Side-chain replacements in a minibinder against a TIGR02646 family protein

The target is a TIGR02646 family protein from Fusibacter sp. 3D3.

Target sequence: MKYIMKNTEPVELIEYKKTPGVCFGNMHKEVKDAVKIALIEEQGYLCCYCGKRIEITDHLKIEHILPQGKFDYAQLLYSNMLLSCDGGEKAREGGNRQFPVHCDSKKKENILAFSPTNSCCDNCFIYSEDGSIDAFPGKNLGVKEIIDTLGLDNPVLRSLRKAAIDAYNCLELTSEEWESELQQLNTKNSDGKYSSFCNVVEYYVKNYKMRAEF

Starting binder sequence: GDAADAIDNAILRSLSAEYDEVDAERNELKAYIDENFGAKPPDGPFAEGASGEEIFLRLLLRHLYYQLPMIDNKMEQAEIRMELRREFRERRRQ

This is the structural model for those sequences.
Amino acid sequence: MKYIMKNTEPVELIEYKKTPGVCFGNMHKEVKDAVKIALIEEQGYLCCYCGKRIEITDHLKIEHILPQGKFDYAQLLYSNMLLSCDGGEKAREGGNRQFPVHCDSKKKENILAFSPTNSCCDNCFIYSEDGSIDAFPGKNLGVKEIIDTLGLDNPVLRSLRKAAIDAYNCLELTSEEWESELQQLNTKNSDGKYSSFCNVVEYYVKNYKMRAEF
Amino acid sequence: GDAADAIDNAILRSLSAEYDEVDAERNELKAYIDENFGAKPPDGPFAEGASGEEIFLRLLLRHLYYQLPMIDNKMEQAEIRMELRREFRERRRQ
């Protein structure tokens, strides 16, 4: 789970909120699409939870950090909005009802111990070479519950994180070349995008490629 | 250099071929399902008095439909490997 710094609220949402009685549930498609564009650019085209590369589709979920059903006053707060992948929704519509549920689709009305808008996200998770995710040792408070609530350690997401690691595992680079790659992984490209699972690759590089003294 | 570019091109061709192989598998399976069973999986209980052949065909079709999302996951894995190697190469060229 990668830290997300919130940008300024999009003008389309500001204008939408000027009409009395509006809610998230009756938001026009045009306003929702503008919010999705603002969120995806802010997040560097990554799912706010699993960190896979996403593109604007009707399957993307506007995620509420504080759920609408419990926190009606926060439903239109931009600071309470993130963008999530479909959490396997499309795959389950194809007939495999056993395909894992994850991210927004699994979170539902649950509240996380912390959100991706908390900077501690960069230091709370560990990744293994098989693509598994776990709590960083000594930072287990609520992190395992986040992983379980979001379904982040499922076989499908493991296979995708492993694929990202596998793209790097055969590389033989110098320390300076690895440091350059780490900086670029933390930087949006010319299209405003991060690499898919860039936080997982960053962890792998730091701990498995550059950890000569450990 | 030209030698490093040649190695990277060979790796990218191999990853692209892996993607194309999985894509062909998916398309063959989807075409077989569409031709023989229609667009939707056969869910629900078997009809009373259903033949053993009808029961077998419905179980086979459910199994085939369950493979489509798993093949799509294999495609996404191949796509991630290919994209990250391409992006790594592009960063190195700058």

All structures and binding outcomes described here are computational predictions, not measurements.

(1) The first mutant combines Y66->F and E87->K in the binder's second helix, and the modelled interface improves. Y66 lies against target G95 and N96, with a backbone hydrogen bond to N96, whereas F66 rests on N96 and Q98. E87 has a salt bridge with target R53 and a hydrogen bond to target S195; K87 still touches S195 but puts a positive charge near R53. Binder P42, D43 and Y65 gain contacts at target G94 and G95, which may offset that unfavorable pairing. Both replacements are carried forward, and this mutant becomes the parent.

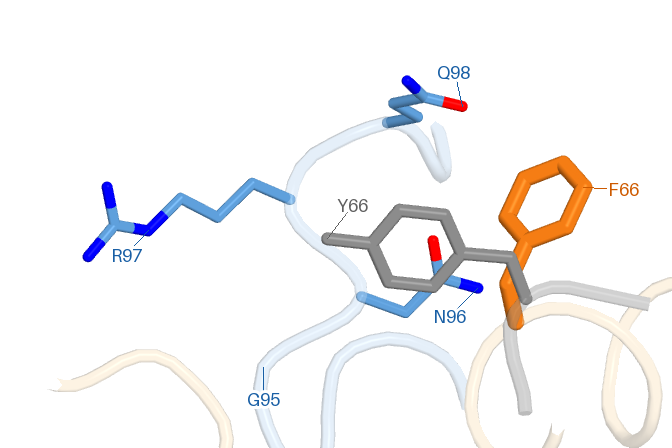
Y66->F beside target G95, N96, R97 and Q98, with the old side chain in gray, the new one in orange and target residues in blue. Each close-up shows one of several predicted models, with close polar atoms joined by dashes; some don't hold up in repeat predictions, and the text doesn't count them.

(2) With N73->H, the modelled interface deteriorates. The parent's N73 hydrogen-bonds to target S159, while histidine gives up that bond and leans on target V156 and L160. The added hydrophobic contact apparently does not repay the loss of a small, well-placed polar group. The parent is retained.

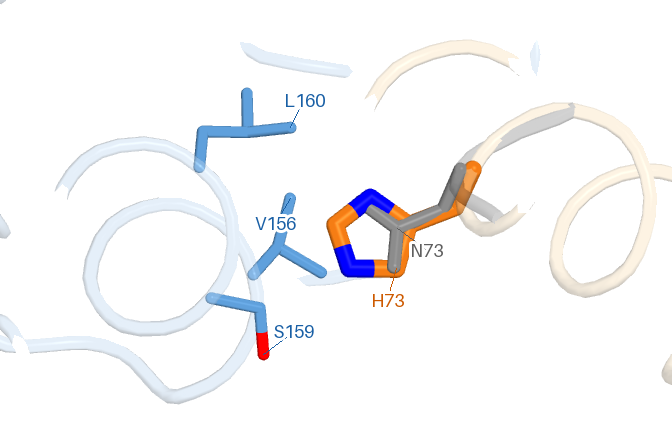
N73->H with target V156, S159 and L160.

(3) Pairing D43->S with F88->Q causes a large deterioration of the modelled interface. D43, in a binder loop, touches target G95 and forms a salt bridge with target R97; serine makes no lasting contact. F88 sits against target L171, L173 and E181, whereas glutamine touches target Y168 and L171 and hydrogen-bonds to the backbone of A167. The lost charge pair, the lost aromatic cover for the leucines, or both could be responsible.

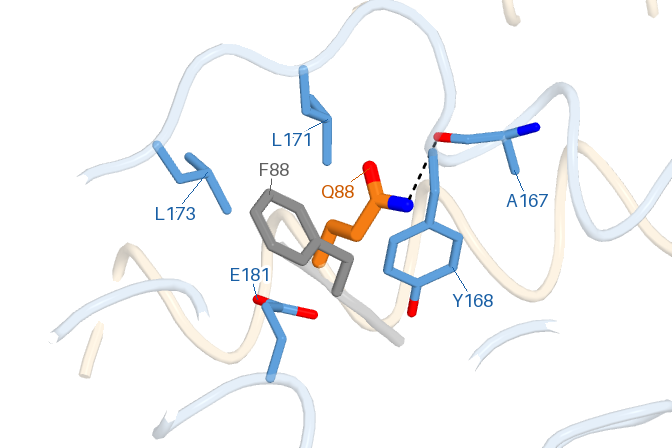
F88->Q with target A167, Y168, L171, L173 and E181.

(4) The next mutant carries I80->E and R81->E, and its modelled interface deteriorates severely. In the parent, I80 occupies a hydrophobic patch formed by target L160, A163, A164 and F197, and R81 also touches A163. The mutant cannot be placed reliably on the target, so its contacts are unknown. Burying a carboxylate in that patch is a likely cost, although the charge reversal at binder position 81 may contribute.

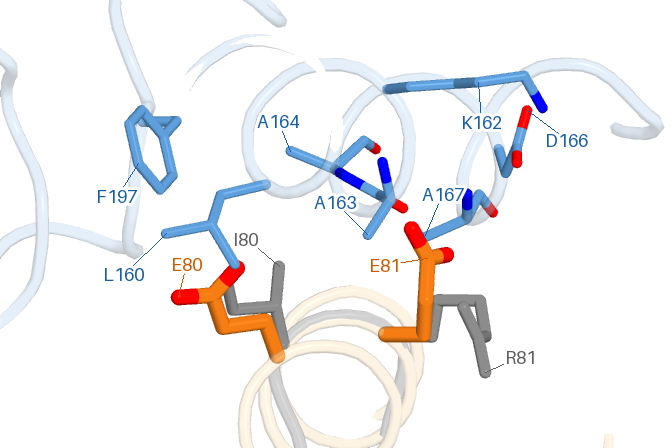
I80->E and R81->E, laid onto the parent's pose, with target L160, K162, A163, A164, D166, A167 and F197.

(5) The reversion F66->Y leaves the modelled interface essentially unchanged. Either ring lies against target N96 and Q98, so the hydroxyl seems to matter little. Because this mutant differs from the starting binder only by K87, the result points to E87->K as the source of the gain in mutant 1, though the lysine's own contacts do not explain why. The parent keeps F66.

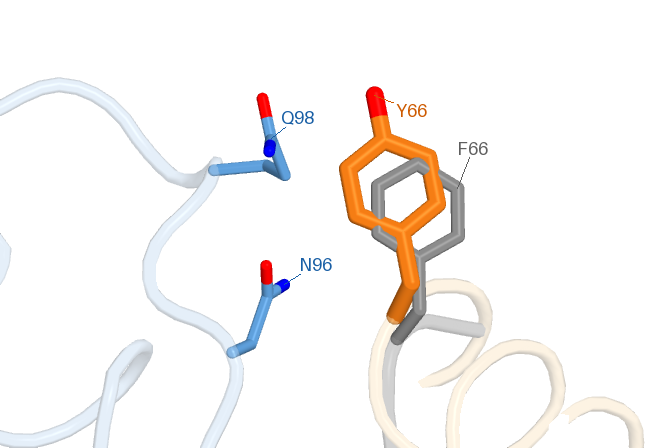
F66->Y with target N96 and Q98.

(6) When R81->I and L84->A are made together, the modelled interface deteriorates. Isoleucine preserves the arginine's contact with target A163. L84, however, fills the space between target A164, A167, Y168 and S195, and alanine only grazes A167 and Y168. Binder E83 also loses its hydrogen bonds to target S196, and new bonds from binder K87 to target Y168 and E181 do not restore the balance. Lost packing at position 84 is the most plausible cause, but it is not tested alone.

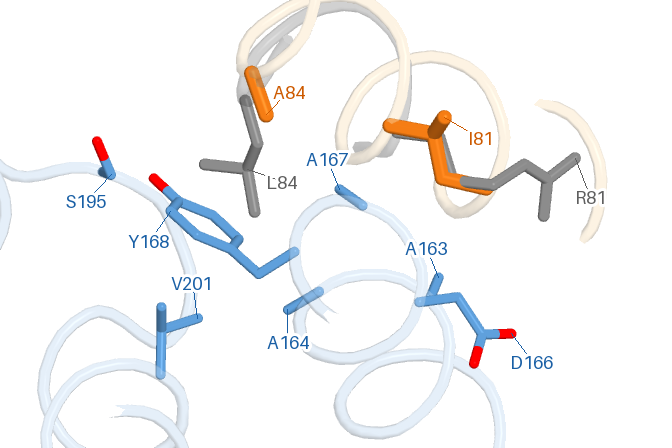
L84->A and R81->I with target A163, A164, D166, A167, Y168, S195 and V201.

(7) With Y65->F and Q67->L, the modelled interface holds about level. F65 keeps the tyrosine's contact with target G94 and adds G95, while neither side chain at binder position 67 engages the target consistently. Nearby, binder F66 and P69 gain contacts with target N96, but F66 leaves target Q98 and binder P42 and D43 slip off the glycines. These exchanges appear to cancel, and neither replacement is kept.

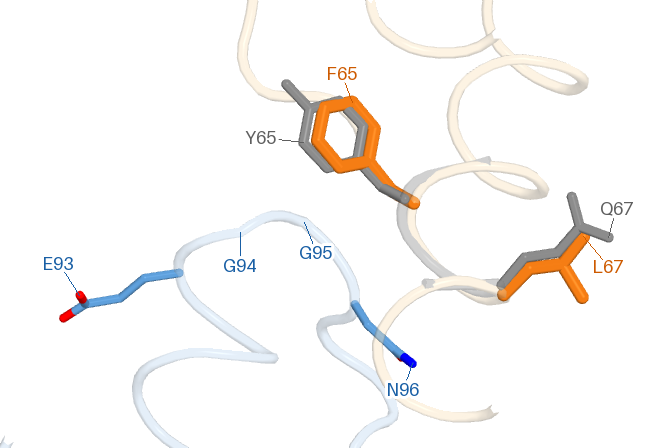
Y65->F and Q67->L with target E93, G94, G95 and N96.

(8) The single replacement E76->N makes the modelled interface deteriorate sharply. E76 forms a salt bridge with target K52 and lies along target L160. Asparagine, shorter and neutral, loses the salt bridge and scarcely reaches the leucine. The position therefore seems to need the charge of glutamate, its length, or both.

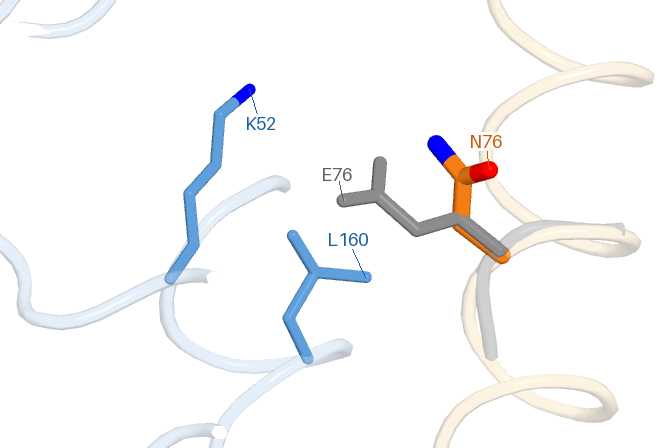
E76->N with target K52 and L160.

(9) E83->N produces a severe deterioration of the modelled interface. The parent's E83 pairs with target R53 and hydrogen-bonds to both the backbone and side chain of target S196. No dependable binding arrangement emerges for the mutant. Since nothing else is replaced, the glutamate is probably an anchor whose polar network a shorter, uncharged amide cannot sustain.

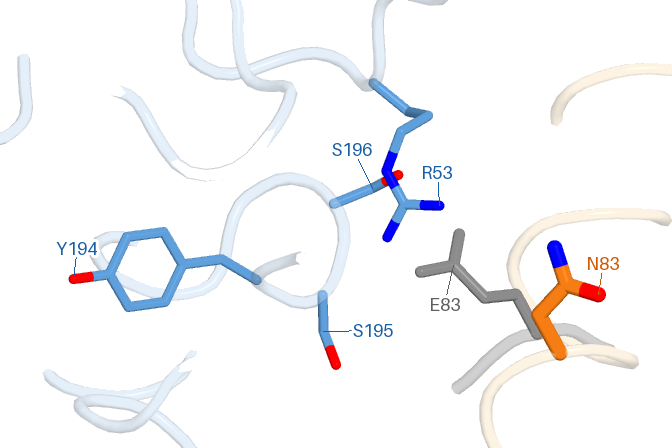
E83->N with target R53, Y194, S195 and S196.

(10) In the mutant bearing R81->Q and R91->M, the modelled interface deteriorates. Q81 stays on target A163 and adds a hydrogen bond to its backbone. R91 hydrogen-bonds to target Y168 and S195, forms a salt bridge with target E181 and touches Q184, whereas methionine merely brushes E181. Methionine is long but lacks the charge and hydrogen-bond donors of arginine, which makes position 91 the likelier source of the loss.

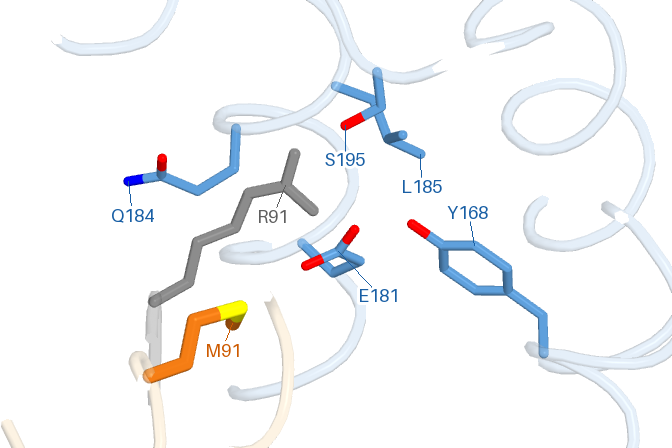
R91->M with target Y168, E181, Q184, L185 and S195.

(11) Combining A39->G with F66->Y makes no appreciable difference to the modelled interface. Binder position 39 lies in a loop and has no persistent target contact as either residue. Y66 covers target N96 and Q98 as phenylalanine does, here with a backbone hydrogen bond to N96. As in mutant 5, the two rings appear interchangeable, and the parent stays as it is.

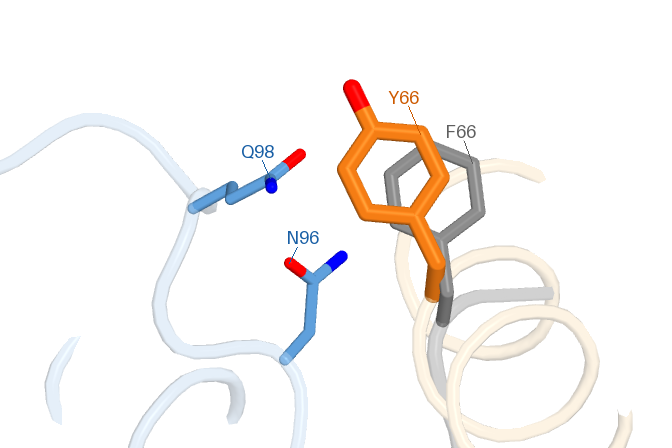
F66->Y beside target N96 and Q98.

(12) With F66->L and N73->K, the modelled interface deteriorates greatly. The replacements remove the ring that rests on target N96 and Q98 and the amide that bonds to target S159. The mutant's placement is too uncertain to assign new contacts. A long, charged lysine may fit poorly at binder position 73, in line with the histidine result, but the leucine could share the blame.

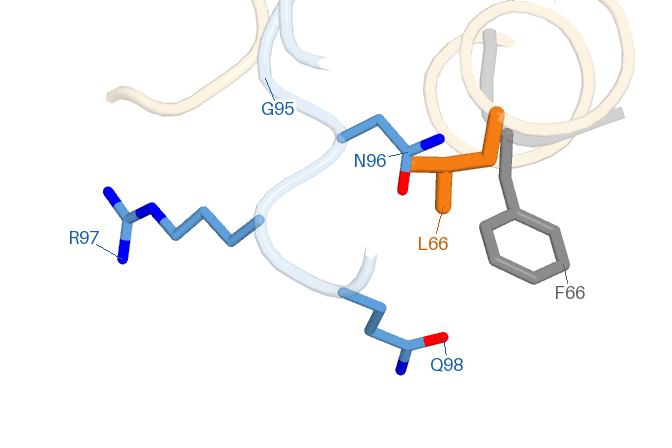
F66->L, laid onto the parent's pose, with target G95, N96, R97 and Q98.

(13) P69->Y together with E76->I brings a large deterioration of the modelled interface. In the parent, P69 fits against target A91 and F99, and E76 pairs with target K52; the mutant has no trustworthy docked position. Isoleucine cannot form that salt bridge, and mutant 8 suggests that losing the glutamate could be enough. Any extra cost of the bulky tyrosine cannot be separated out.

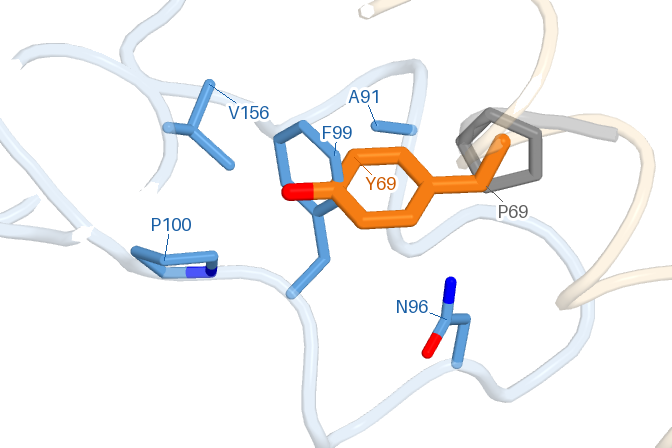
P69->Y, laid onto the parent's pose, with target A91, N96, F99, P100 and V156.

(14) With P69->A alone, the modelled interface improves. Alanine touches target A91 and F99 just as proline does, while binder R62 gains a contact with target G95 and binder Y65 with target E93. Proline lacks the backbone amide hydrogen used in helical hydrogen bonding, so alanine may let this part of the second helix settle better against the target loop while remaining small. This mutant becomes the parent.

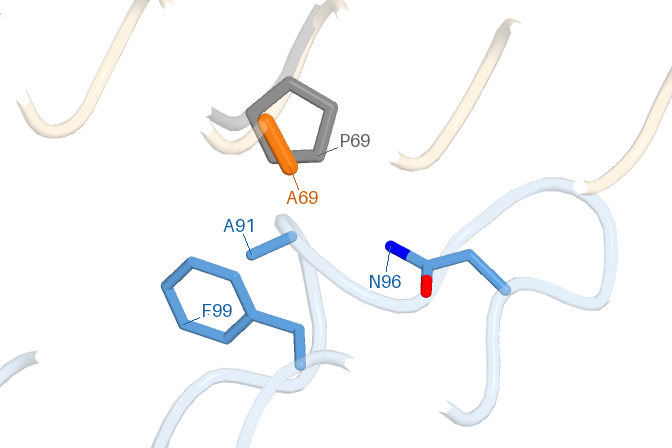
P69->A with target A91, N96 and F99.

(15) Introducing F66->N and R91->L into the new parent makes the modelled interface deteriorate. F66 contacts target N96, Q98 and F99; asparagine hydrogen-bonds to N96 and Q98 but no longer reaches F99. L91 keeps only the contact with target Q184, giving up the arginine's bonds to target Y168, S195 and E181. As in mutant 10, a loss accompanies a nonpolar residue at binder position 91, although neither mutant isolates it.

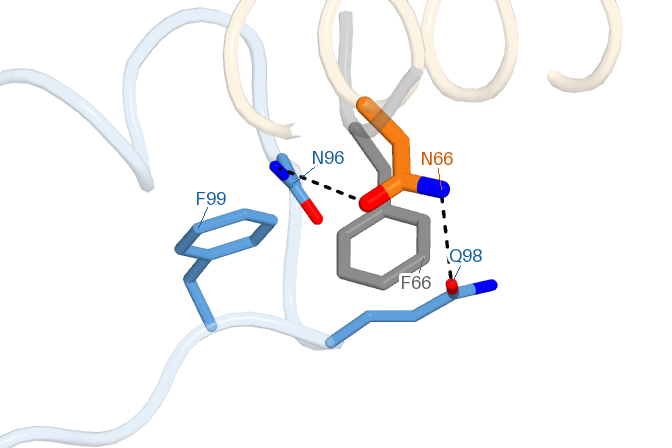
F66->N with target N96, Q98 and F99.

(16) After A69->F, the modelled interface deteriorates. Phenylalanine keeps the alanine's contacts with target A91 and F99 and extends to V156. However, binder R62 and Y65 lose the contacts gained in mutant 14, and binder D43 trades its backbone hydrogen bond to target R97 for simple packing. The larger ring may wedge the helix away from the target loop, so touching more of the target locally need not help overall. A69 is retained.

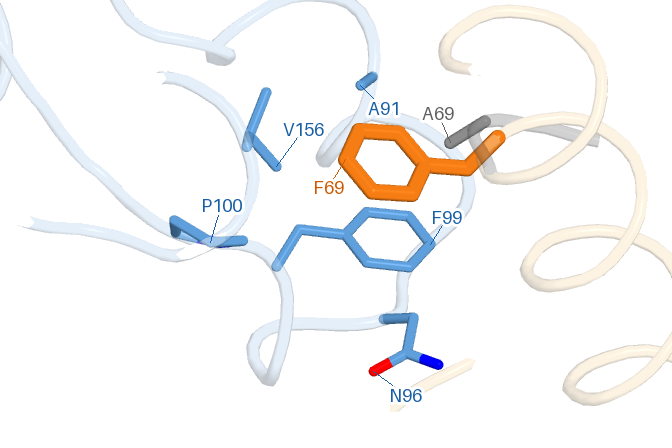
A69->F with target A91, N96, F99, P100 and V156.

(17) R92->D, near the binder's C-terminus, leads to a steep deterioration of the modelled interface. R92 lies against target E177 and forms a salt bridge with it. Aspartate makes no stable contact, and the neighboring binder R91 loses its hydrogen bond to target Y168. A negative charge near target E177 and E181 probably turns attraction into repulsion at this end of the helix.

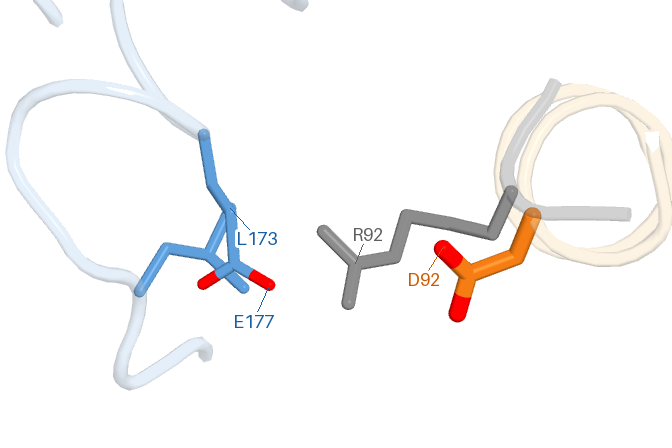
R92->D with target L173 and E177.

The best design overall is mutant 14, which carries Y66->F, P69->A and E87->K. Its modelled interface is greatly improved over that of the starting binder and is predicted with confidence.

Final binder sequence: GDAADAIDNAILRSLSAEYDEVDAERNELKAYIDENFGAKPPDGPFAEGASGEEIFLRLLLRHLYFQLAMIDNKMEQAEIRMELRRKFRERRRQ

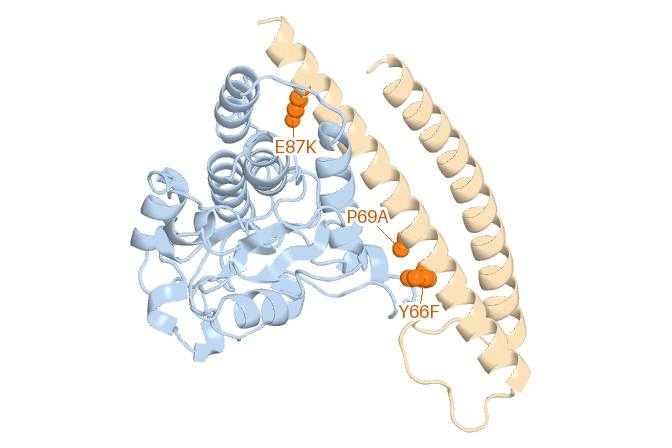
The whole final complex, with the target in pale blue, the binder in pale orange and the side chains that differ from the start as orange spheres.

The predictions favor a binder helix with a hydrophobic face flanked by long, charged side chains. Binder I80, L84 and F88 cover the target surface formed by L160, A163, A164, A167, Y168, L171, L173 and F197. Mutants that put a charged, smaller or polar residue at these positions fare worse, although each also carries a second replacement. The clearest evidence, from single replacements, supports glutamate at binder position 76 facing target K52, glutamate at 83 facing target R53 and S196, and arginine at 92 facing target E177. Paired replacements also support arginine at 91, facing target Y168, E181 and S195. Lysine appears preferable to glutamate at binder position 87, for reasons the contacts leave open.

Beside the target loop from E93 to F99, the predictions favor an aromatic ring, either phenylalanine or tyrosine, at binder position 66 and a small, helix-compatible alanine at 69. A turn further along, they favor asparagine at 73, bonded to target S159. Binder positions 39, 65 and 67 tolerate the replacements tried. The predictions weigh against adding bulk at 69 or 73, weakening the hydrophobic face, and neutralizing or reversing the charges at 76, 83, 91 and 92.